The target was a diguanylate cyclase from Pseudomonadota, possibly a single domain of it: MPVWAALNAVRDGSARITHYIATWFDISARKADEQRISHLAQHDVRTDLPNRALCVERLRLALQQADRHKRRLAVLFIDLDRFKNINDSLGHHIGDAVLRSVSSQLQRGVRSGDTVSRMGGDEFVVILNQP

The starting binder was a nanobody: QVQLQESGGGLVQAGGSLRLSCATSTHTSSRYLEAWFRQAPGKEREFVAVLDYIDGDTDYANSVKNRFTISRDNAKNTVYLQMNSLKPEDTAVYYCAAIRVIIPGIGFTITVNWGQGTQVTVSS

Predicted structure:
């Protein structure tokens, strides 16, 4: 259990230590908040896929690995045909469900080292490390 | 092409319950979202509920939340809408829809197939 603790000496009028006060806090909630904030900064709220920022970082790392091993990687840009029409005609509940369905289908189609991300709107990016 | 047929509509007193069924002509898979919409006289068609078959995720319009439940029987290729605590405001033609997300090579195509509708009338 993560805790923050402090121990303070209590002194009388002659500067003599009479006792100690120990205080501690459970910092589990603060650690959970820090992890949640980091996750929100790096992931798309609708699909929970990596967002643009995390995608760019994943691509930077993948390029370094590909260069080191003299290999190629593939980057796929994927647009959803008719997504705006679906959102406009059927509403945001259906639009969000479509985005989550696409996310699930893409994730099943790639390997554990690959990245599937959503850039926003109807755009997804897939990084394939070993095409 | 998926064909959809609704059933189970009818006349029911306020406070009552009704279960709608939507039979599909083929086995639906990871490529379908299944939804219910309704249209009351003189109003625009509105979203009621959606089910993602793969993850089992559901979502509901606020007006029906906690009263309606969407579910699926995979063995029968049938989607249900269980409607409890019905109100006169729930009176409408109810439509089921299958929303197909297809990956034809390098992109996604989204298609929607509609049923013909079933009337639900809630009397006070």
């Amino acid at each position: 259990m993560p805790v923050w603790a402090a121990l303070n000496a209590v002194r009388d009028g002659s500067a003599r230590i009479t006792h100690y006060i120990a205080t501690w806090f459970d910092i589990s909630a603060r650690k959970a908040d820090e992890q949640r904030i980091s996750h929100l900064a790096q992931h798309d709220v609708r699909t929970d896929l990596p967002n643009r920022a995390l995608c760019v970082e994943r691509l930077r790392l993948a390029l370094q690995q590909a260069d080191r091993h003299k290999r190629r990687l593939a980057v796929l840009f994927i647009d959803l045909d008719r997504f705006k029409n679906i959102n406009d005609s059927l509403g945001h509940h259906i639009g969000d469900a479509v985005l989550r369905s696409v996310s699930s289908q893409l994730q099943r189609g790639v390997r554990s080292g690959d990245t599937v991300s959503r850039m926003g709107g109807d755009e997804f990016v897939v990084i394939l490390n070993q095409p | 092409q998926v064909q959809l047929q609704e059933s189970g509509g009818g006349l029911v007193q306020a406070g009552g319950s009704l279960r709608l069924s939507c039979a599909t002509s083929t086995h639906t898979s990871s490529r379908y979202l299944e939804a219910w919409f309704r249209q009351a006289p003189g109003k625009e068609r509105e979203f009621v509920a959606v089910l993602d078959y793969i993850d089992g995720d559901t979502d509901y319009a606020n007006s029906v939340k906690n009263r309606f439940t969407i579910s699926r029987d995979n063995a029968k290729n049938t989607v249900y809408l269980q409607m409890n605590s019905l109100k006169p405001e729930d009176t409408a033609v109810y439509y089921c829809a299958a929303i197909r997300v297809i990956i034809p090579g390098i992109g996604f195509t989204i298609t929607v197939n509609w049923g013909q509708g079933t009337q639900v009338t809630v009397s006070s």

The site centered on a helical stretch of the target from Asn85 to Arg108, with a nearby strand and loop. Nonpolar target residues such as Leu90, Ile94 and Val98 met the binder's CDR loops and framework, with His93 and Arg108 as polar partners. Numbering is sequential along each chain, not an antibody scheme. All structures and changes in binding were predictions, not measurements. Each step mutated the incumbent, the best binder so far.

The first step combined S30Y in CDR1 with I99S, G107P and F108H in CDR3. Ser30 and Gly107 had no stable contacts, while Ile99 rested on target Ile94 and Phe108 on target Ile78, Leu80, Val102 and Leu106. For this variant, predicted association was strongly disfavored relative to the incumbent. No reliable pose emerged. Making two hydrophobic contact residues polar was a plausible cause, though proline could also have distorted the loop.

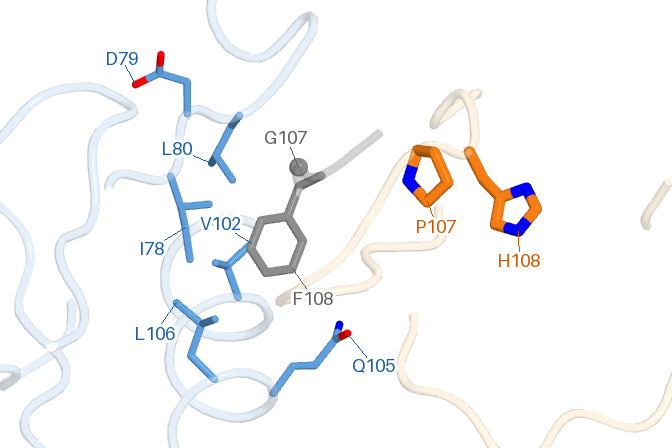
F108H and G107P overlaid on the incumbent's pose near target Ile78, Leu80 and Val102, with old side chains gray, new ones orange and target residues blue. Dashes in these pictures mark polar contacts in a single prediction; a bond that most other predictions lack is treated as absent in the text.

Next came D55G and D59L in CDR2. Asp55 had formed a salt bridge with target Arg108, and Asp59 a hydrogen bond with target His93. The predicted call: far worse. Gly55 lost touch with the target, and Leu59 lay against His93 without bonding to it. Giving up both polar links probably outweighed a new contact between binder Ile99 and target Leu90.

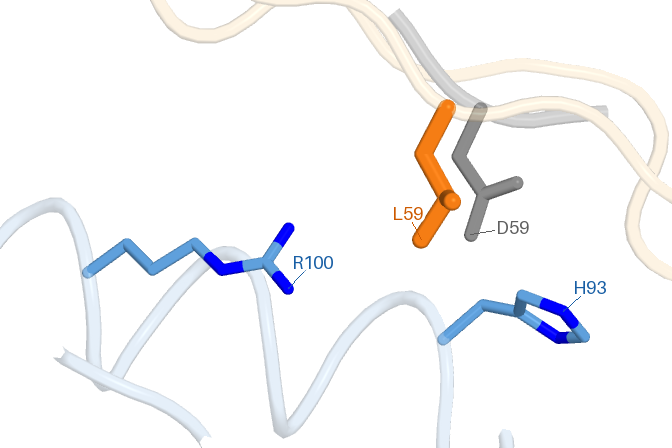
D59L with target His93 and Arg100.

G107K and F108H were then paired, replacing the contact-free glycine and the phenylalanine on the target's hydrophobic patch. It seemed that they left predicted affinity about where it was. Lys107 found no lasting partner, and His108 kept only target Leu80. The contacts did not explain this tolerance, but F108H alone now looked an unlikely cause of the first step's loss.

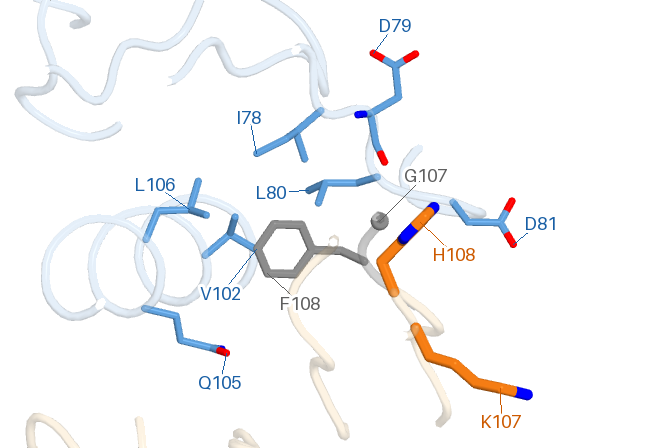
F108H and G107K with target Ile78, Asp79, Leu80 and Val102.

D52Y in CDR2 came with V101E in CDR3. Asp52 had grazed target Ser101, and Val101 had lightly touched target Val98, Ser101, Val102 and Gln105. The variant was predicted to engage the target far less strongly than the incumbent did. It could not be placed with confidence. A carboxylate beside two valines would be costly to bury, and the tyrosine may have added crowding.

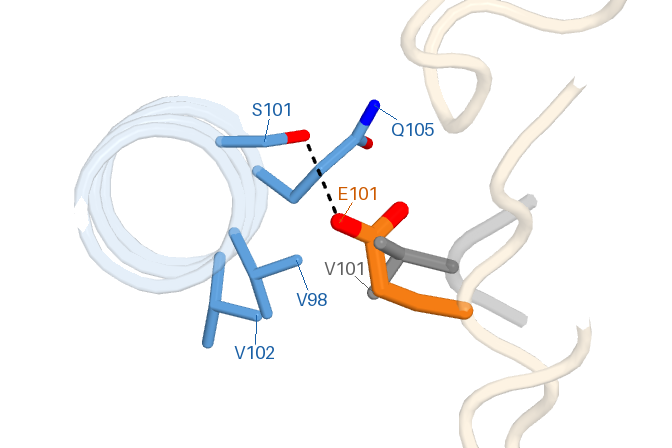
V101E with target Val98, Ser101, Val102 and Gln105.

The following step made R31N in CDR1 and I110W in CDR3. Arg31 had brushed target Gln105, and Ile110 had leaned on target Ile86. Per the model, the pair probably boosted affinity. Trp110 covered target Asn85 as well as Ile86, while Asn31 stayed peripheral. Binder Ile99 also reached target Leu90, and binder Ile103 reached target Val102. The broad indole may have seated CDR3 better, although neither mutation was tried alone. Both were carried forward.

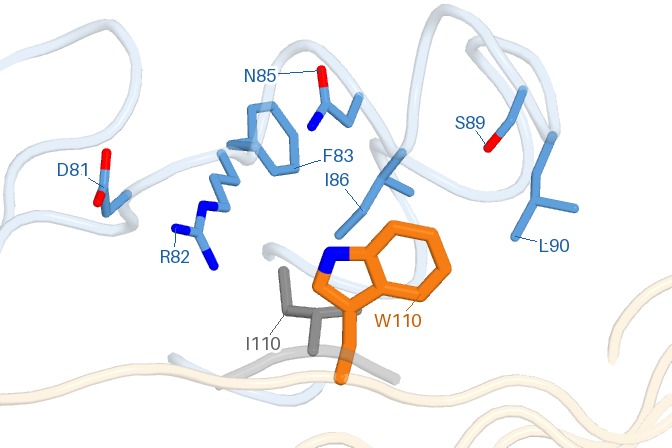
I110W with target Arg82, Asn85 and Ile86.

D55E and F108W enlarged two side chains. In the new incumbent, Asp55 hydrogen-bonded to target Ser104, and Phe108 lay among target Leu80, Asp81, Ile86, Val98 and Val102. The modeled complex suggested essentially no change in binding. Glu55 kept the Ser104 bond and added a salt bridge to target Arg108. Trp108 bonded to the backbone of target Asp81 and exchanged Val102 for Phe83. The new polar links may only have repaid the cost of removing water from them, and the incumbent stayed.

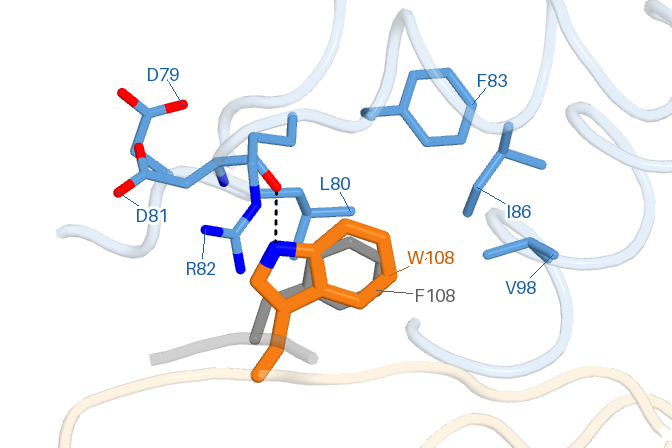
F108W with target Leu80, Asp81, Phe83 and Ile86.

N31A, D52Y, V101T and I106L were made together. Asn31 and Asp52 had only skimmed the target, and Ile106 had no regular contact. Val101 sat on target Val98, its backbone bonded to target Gln105. Predicted association was disfavored relative to the incumbent. Tyr52 met target Ala97 and bonded to target Arg100, which also gained a salt bridge from binder Asp57. However, Thr101 lost the Gln105 bond, and binder Asp55 let go of target Ser104. Tyrosine could thus be fitted at 52, but perhaps at its neighbors' expense.

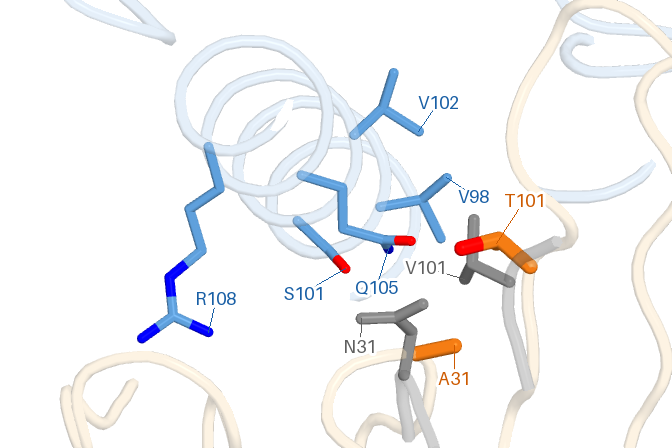
V101T and N31A with target Val98, Gln105 and Arg108.

D59N and I99V were conservative substitutions at the aspartate bonded to target His93 and the isoleucine spanning target Leu90 and Ile94. The predicted call: worse. Asn59 touched His93 without a hydrogen bond, and Val99 hardly reached either partner. Binder Val50 also left target Ala97, though binder Ser30 gained a bond to target Arg108. Removing either the charge or the methyl group could have loosened a close fit.

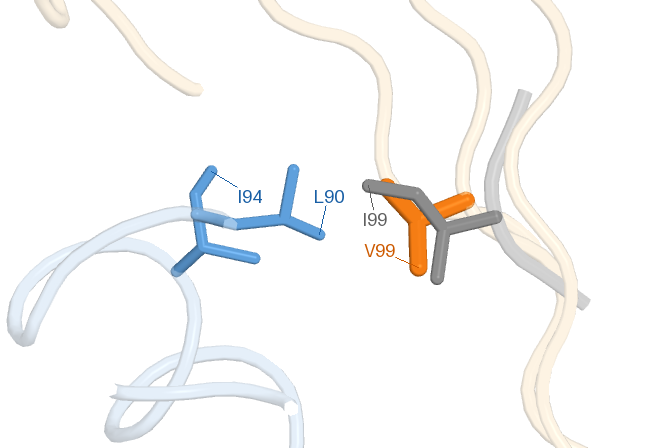
I99V with target Leu90 and Ile94.

L33H in CDR1 was combined with F108R. Leu33 had covered target Ala97 and Val98, and Phe108 still occupied the patch around target Leu80. It seemed that these mutations left predicted affinity much lower. The binder took a different pose, with His33 bonded to the backbone of target Leu40 and Arg108 paired with target Glu34. The original nonpolar surface probably suited this polar pair poorly.

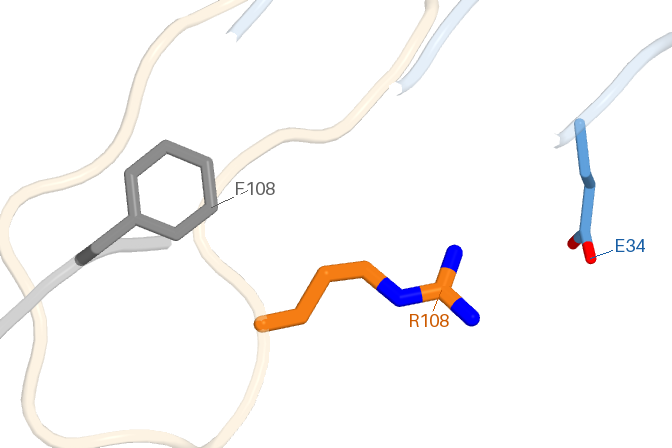
F108R with target Glu34, the old binder overlaid on the variant's pose.

Another step joined N31Y, A35T, I99R and F108Y. Asn31 had been marginal, Ala35 had just reached target Ile94, and Ile99 and Phe108 held their hydrophobic contacts. The variant was predicted to engage the target far less strongly than the incumbent did. No dependable pose was found. Arginine facing target Leu90 and Ile94 was a reasonable suspect, since serine and valine at 99 had also appeared in losing variants.

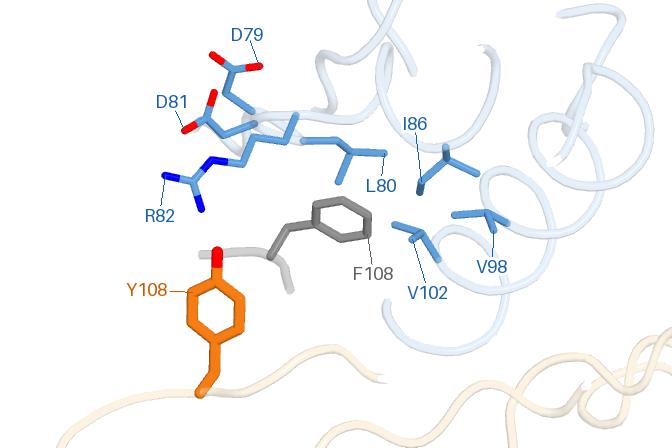
F108Y overlaid on the incumbent's pose near target Leu80, Asp81 and Ile86.

T28L, D52N, D57V and I102T spanned all three CDRs. Of the old residues, only Asp52 had touched the target, lightly at Ser101. Per the model, the set probably boosted affinity. Asn52 bonded to the backbone of target Ala97, plausibly because an amide can donate a hydrogen bond where a carboxylate cannot. Val57 grazed target Arg100, while Leu28 and Thr102 made no persistent contact. Binder Ile54 settled on target Gln105 and Arg108, bonding to the latter through its backbone, although binder Asp55 lost its bond to target Ser104. The gain appeared to lie in CDR2, and all four mutations were kept.

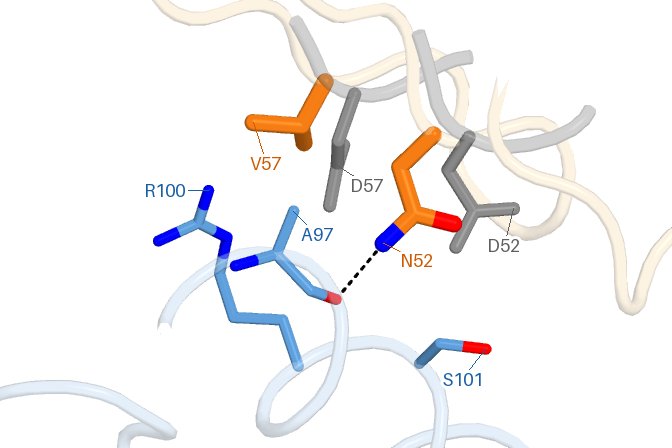
D52N and D57V with target Ala97, Arg100 and Ser101.

D55N and I106N followed. Asp55 now only brushed target Ser104, and Ile106 remained uninvolved. The modeled complex suggested that binding was about unchanged. Asn55 bonded to Ser104, but binder Asn52 traded its bond to target Ala97 for packing on target Ser101, and Asn106 found no partner. One hydrogen bond seemed to have replaced another, and neither mutation was retained.

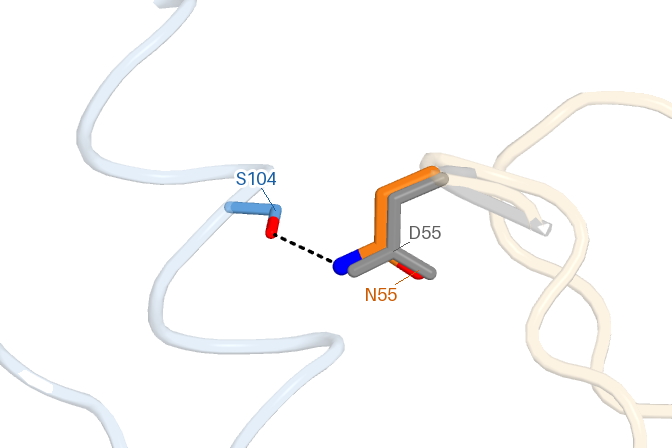
D55N with target Ser104.

N31D, A35F, D55A and D59V came next. The first three positions had made only glancing contacts, whereas Asp59 bonded to target His93. Predicted association was strongly disfavored relative to the incumbent. Phe35 pressed on target Ile94, Asp31 stayed marginal, Ala55 lost contact, and Val59 touched His93 without bonding. Binder Asn52 and Ile54 also lost their hydrogen bonds. The added bulk at 35 may have displaced CDR2, but the missing His93 bond was again a candidate, as with leucine and asparagine at 59.

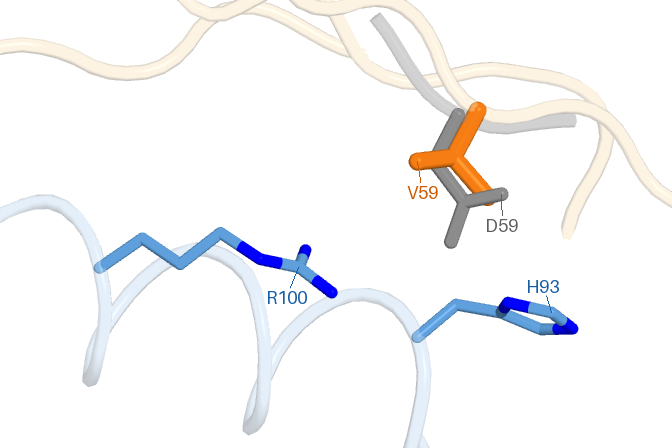
D59V with target His93 and Arg100.

Y53W, I54G, I103L and W110V were tried as a group. Tyr53 had no stable partner, Ile54 lay along target Ser104, Gln105 and Arg108, Ile103 met target Val102, Gln105 and Leu106, and Trp110 covered target Asn85 and Ile86. The predicted call: no real difference. Leu103 kept the same partners, and Val110 touched target Ile86 and Val98. Trp53 and Gly54 stayed off the target, and binder Asn52 lost its hydrogen bond. The contacts did not show why these losses cost so little. The incumbent stood.

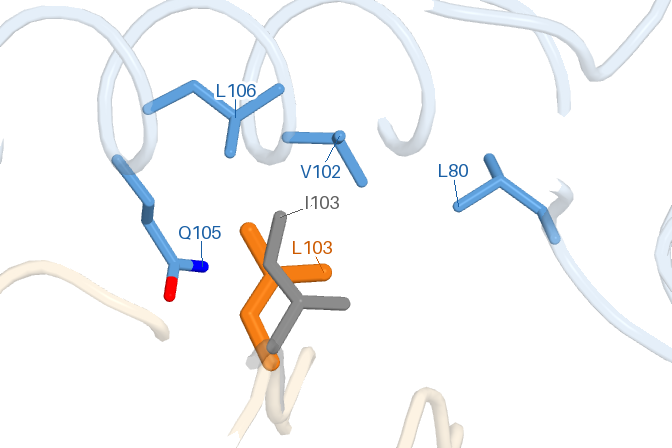
I103L with target Val102, Gln105 and Leu106.

L33W, N52W, I54T and V112F were then introduced. Leu33 had rested on target Ala97 and Val98, Asn52 had bonded to target Ala97, Ile54 had reached target Arg108, and Val112 had skimmed target Leu90. It seemed that the set left predicted affinity much lower. The model could not settle on a pose. Two tryptophans directed at the same part of the helix probably overfilled the space.

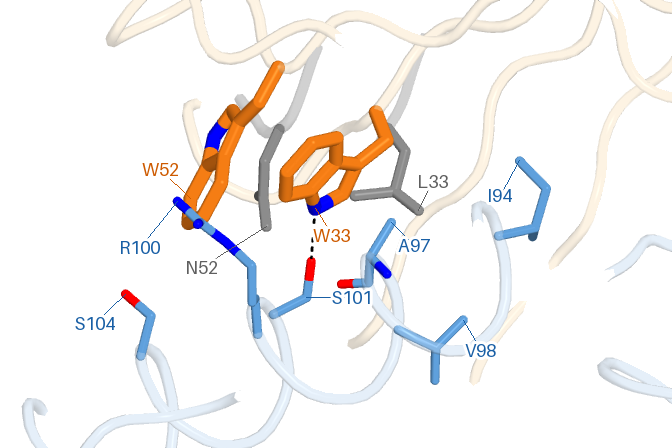
L33W and N52W with target Ala97, Val98 and Ser101.

I103L and G107K were paired in CDR3, where Ile103 touched target Val102, Gln105 and Leu106 and Gly107 had no partner. The variant was predicted to engage the target more strongly than the incumbent did. Lys107 lay against target Asp79 and Asp81, forming a salt bridge with Asp79, while Leu103 only grazed target Ile78 and Leu106. Binder Phe108 moved from target Ile86 and Val98 toward Ile78, and its backbone bonded to those of Asp79 and Asp81. The loop had apparently paired with the target's strand edge. Each mutation had earlier appeared in a neutral variant, so the benefit probably depended on the surrounding residues. Both were adopted.

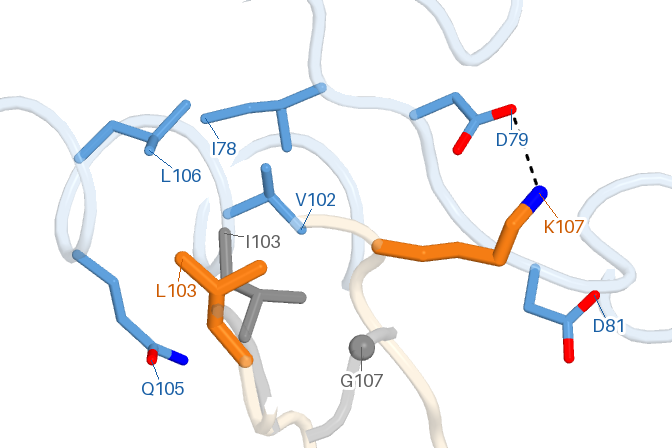
I103L and G107K with target Ile78, Asp79, Asp81 and Leu106.

R100L and I106N also fell in CDR3. Binder Arg100 had no lasting contact, and Ile106 now brushed target Phe77, Ile78 and Asp79. Per the model, the pair probably did not alter affinity. Leu100 stayed clear and Asn106 kept the same light contacts, though binder Ile99 slipped off target Leu90. Both positions seemed too peripheral to matter much, and the incumbent remained.

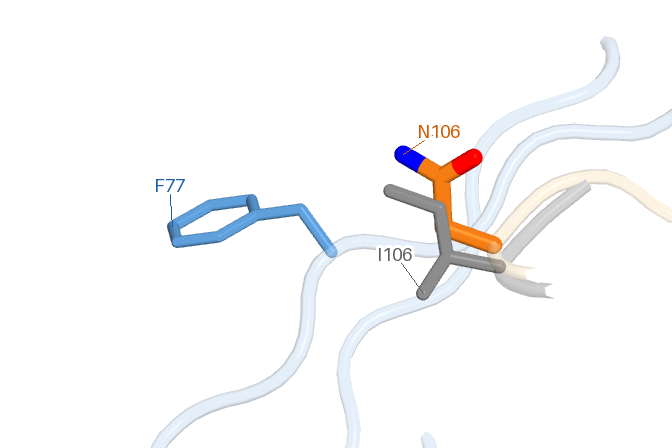
I106N with target Phe77.

The best design carried T28L, R31N, D52N, D57V, I102T, I103L, G107K and I110W, and was predicted to bind far better than the start, with a confidently modeled interface: QVQLQESGGGLVQAGGSLRLSCATSTHLSSNYLEAWFRQAPGKEREFVAVLNYIDGVTDYANSVKNRFTISRDNAKNTVYLQMNSLKPEDTAVYYCAAIRVTLPGIKFTWTVNWGQGTQVTVSS

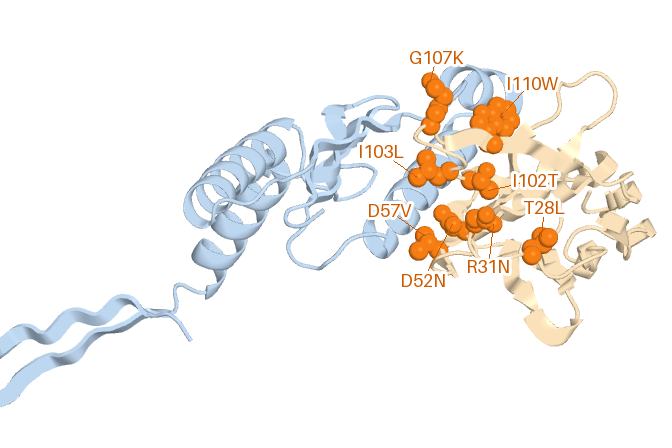
The final complex, with the target pale blue, the binder pale orange and side chains that differ from the start as orange spheres.

Overall, the predictions favored a closely fitted hydrophobic face against the target's Leu90, Ile94, Ala97 and Val98. The binder supplied it through Leu33, Val50, Ile99 and Val101, with framework Phe37, Phe47 and Trp114. In CDR2, they favored Asp59 for target His93 and a compact hydrogen-bond donor at 52 for the backbone of target Ala97. In CDR3, they favored lysine at 107 for target Asp79, an aromatic ring at 108 near target Leu80, and backbone pairing beside it. Trp110 covered target Arg82, Asn85 and Ile86, although valine was tolerated there in one combination. Binder positions 55 and 106 accepted some variation.

The changes to avoid, by these predictions, were polar or charged residues at binder positions 33, 99 and 101, shortening Ile99, large aromatics at 33 or 52, and replacing Asp59. Because mutations always came in groups, these remained inferences from recurring patterns.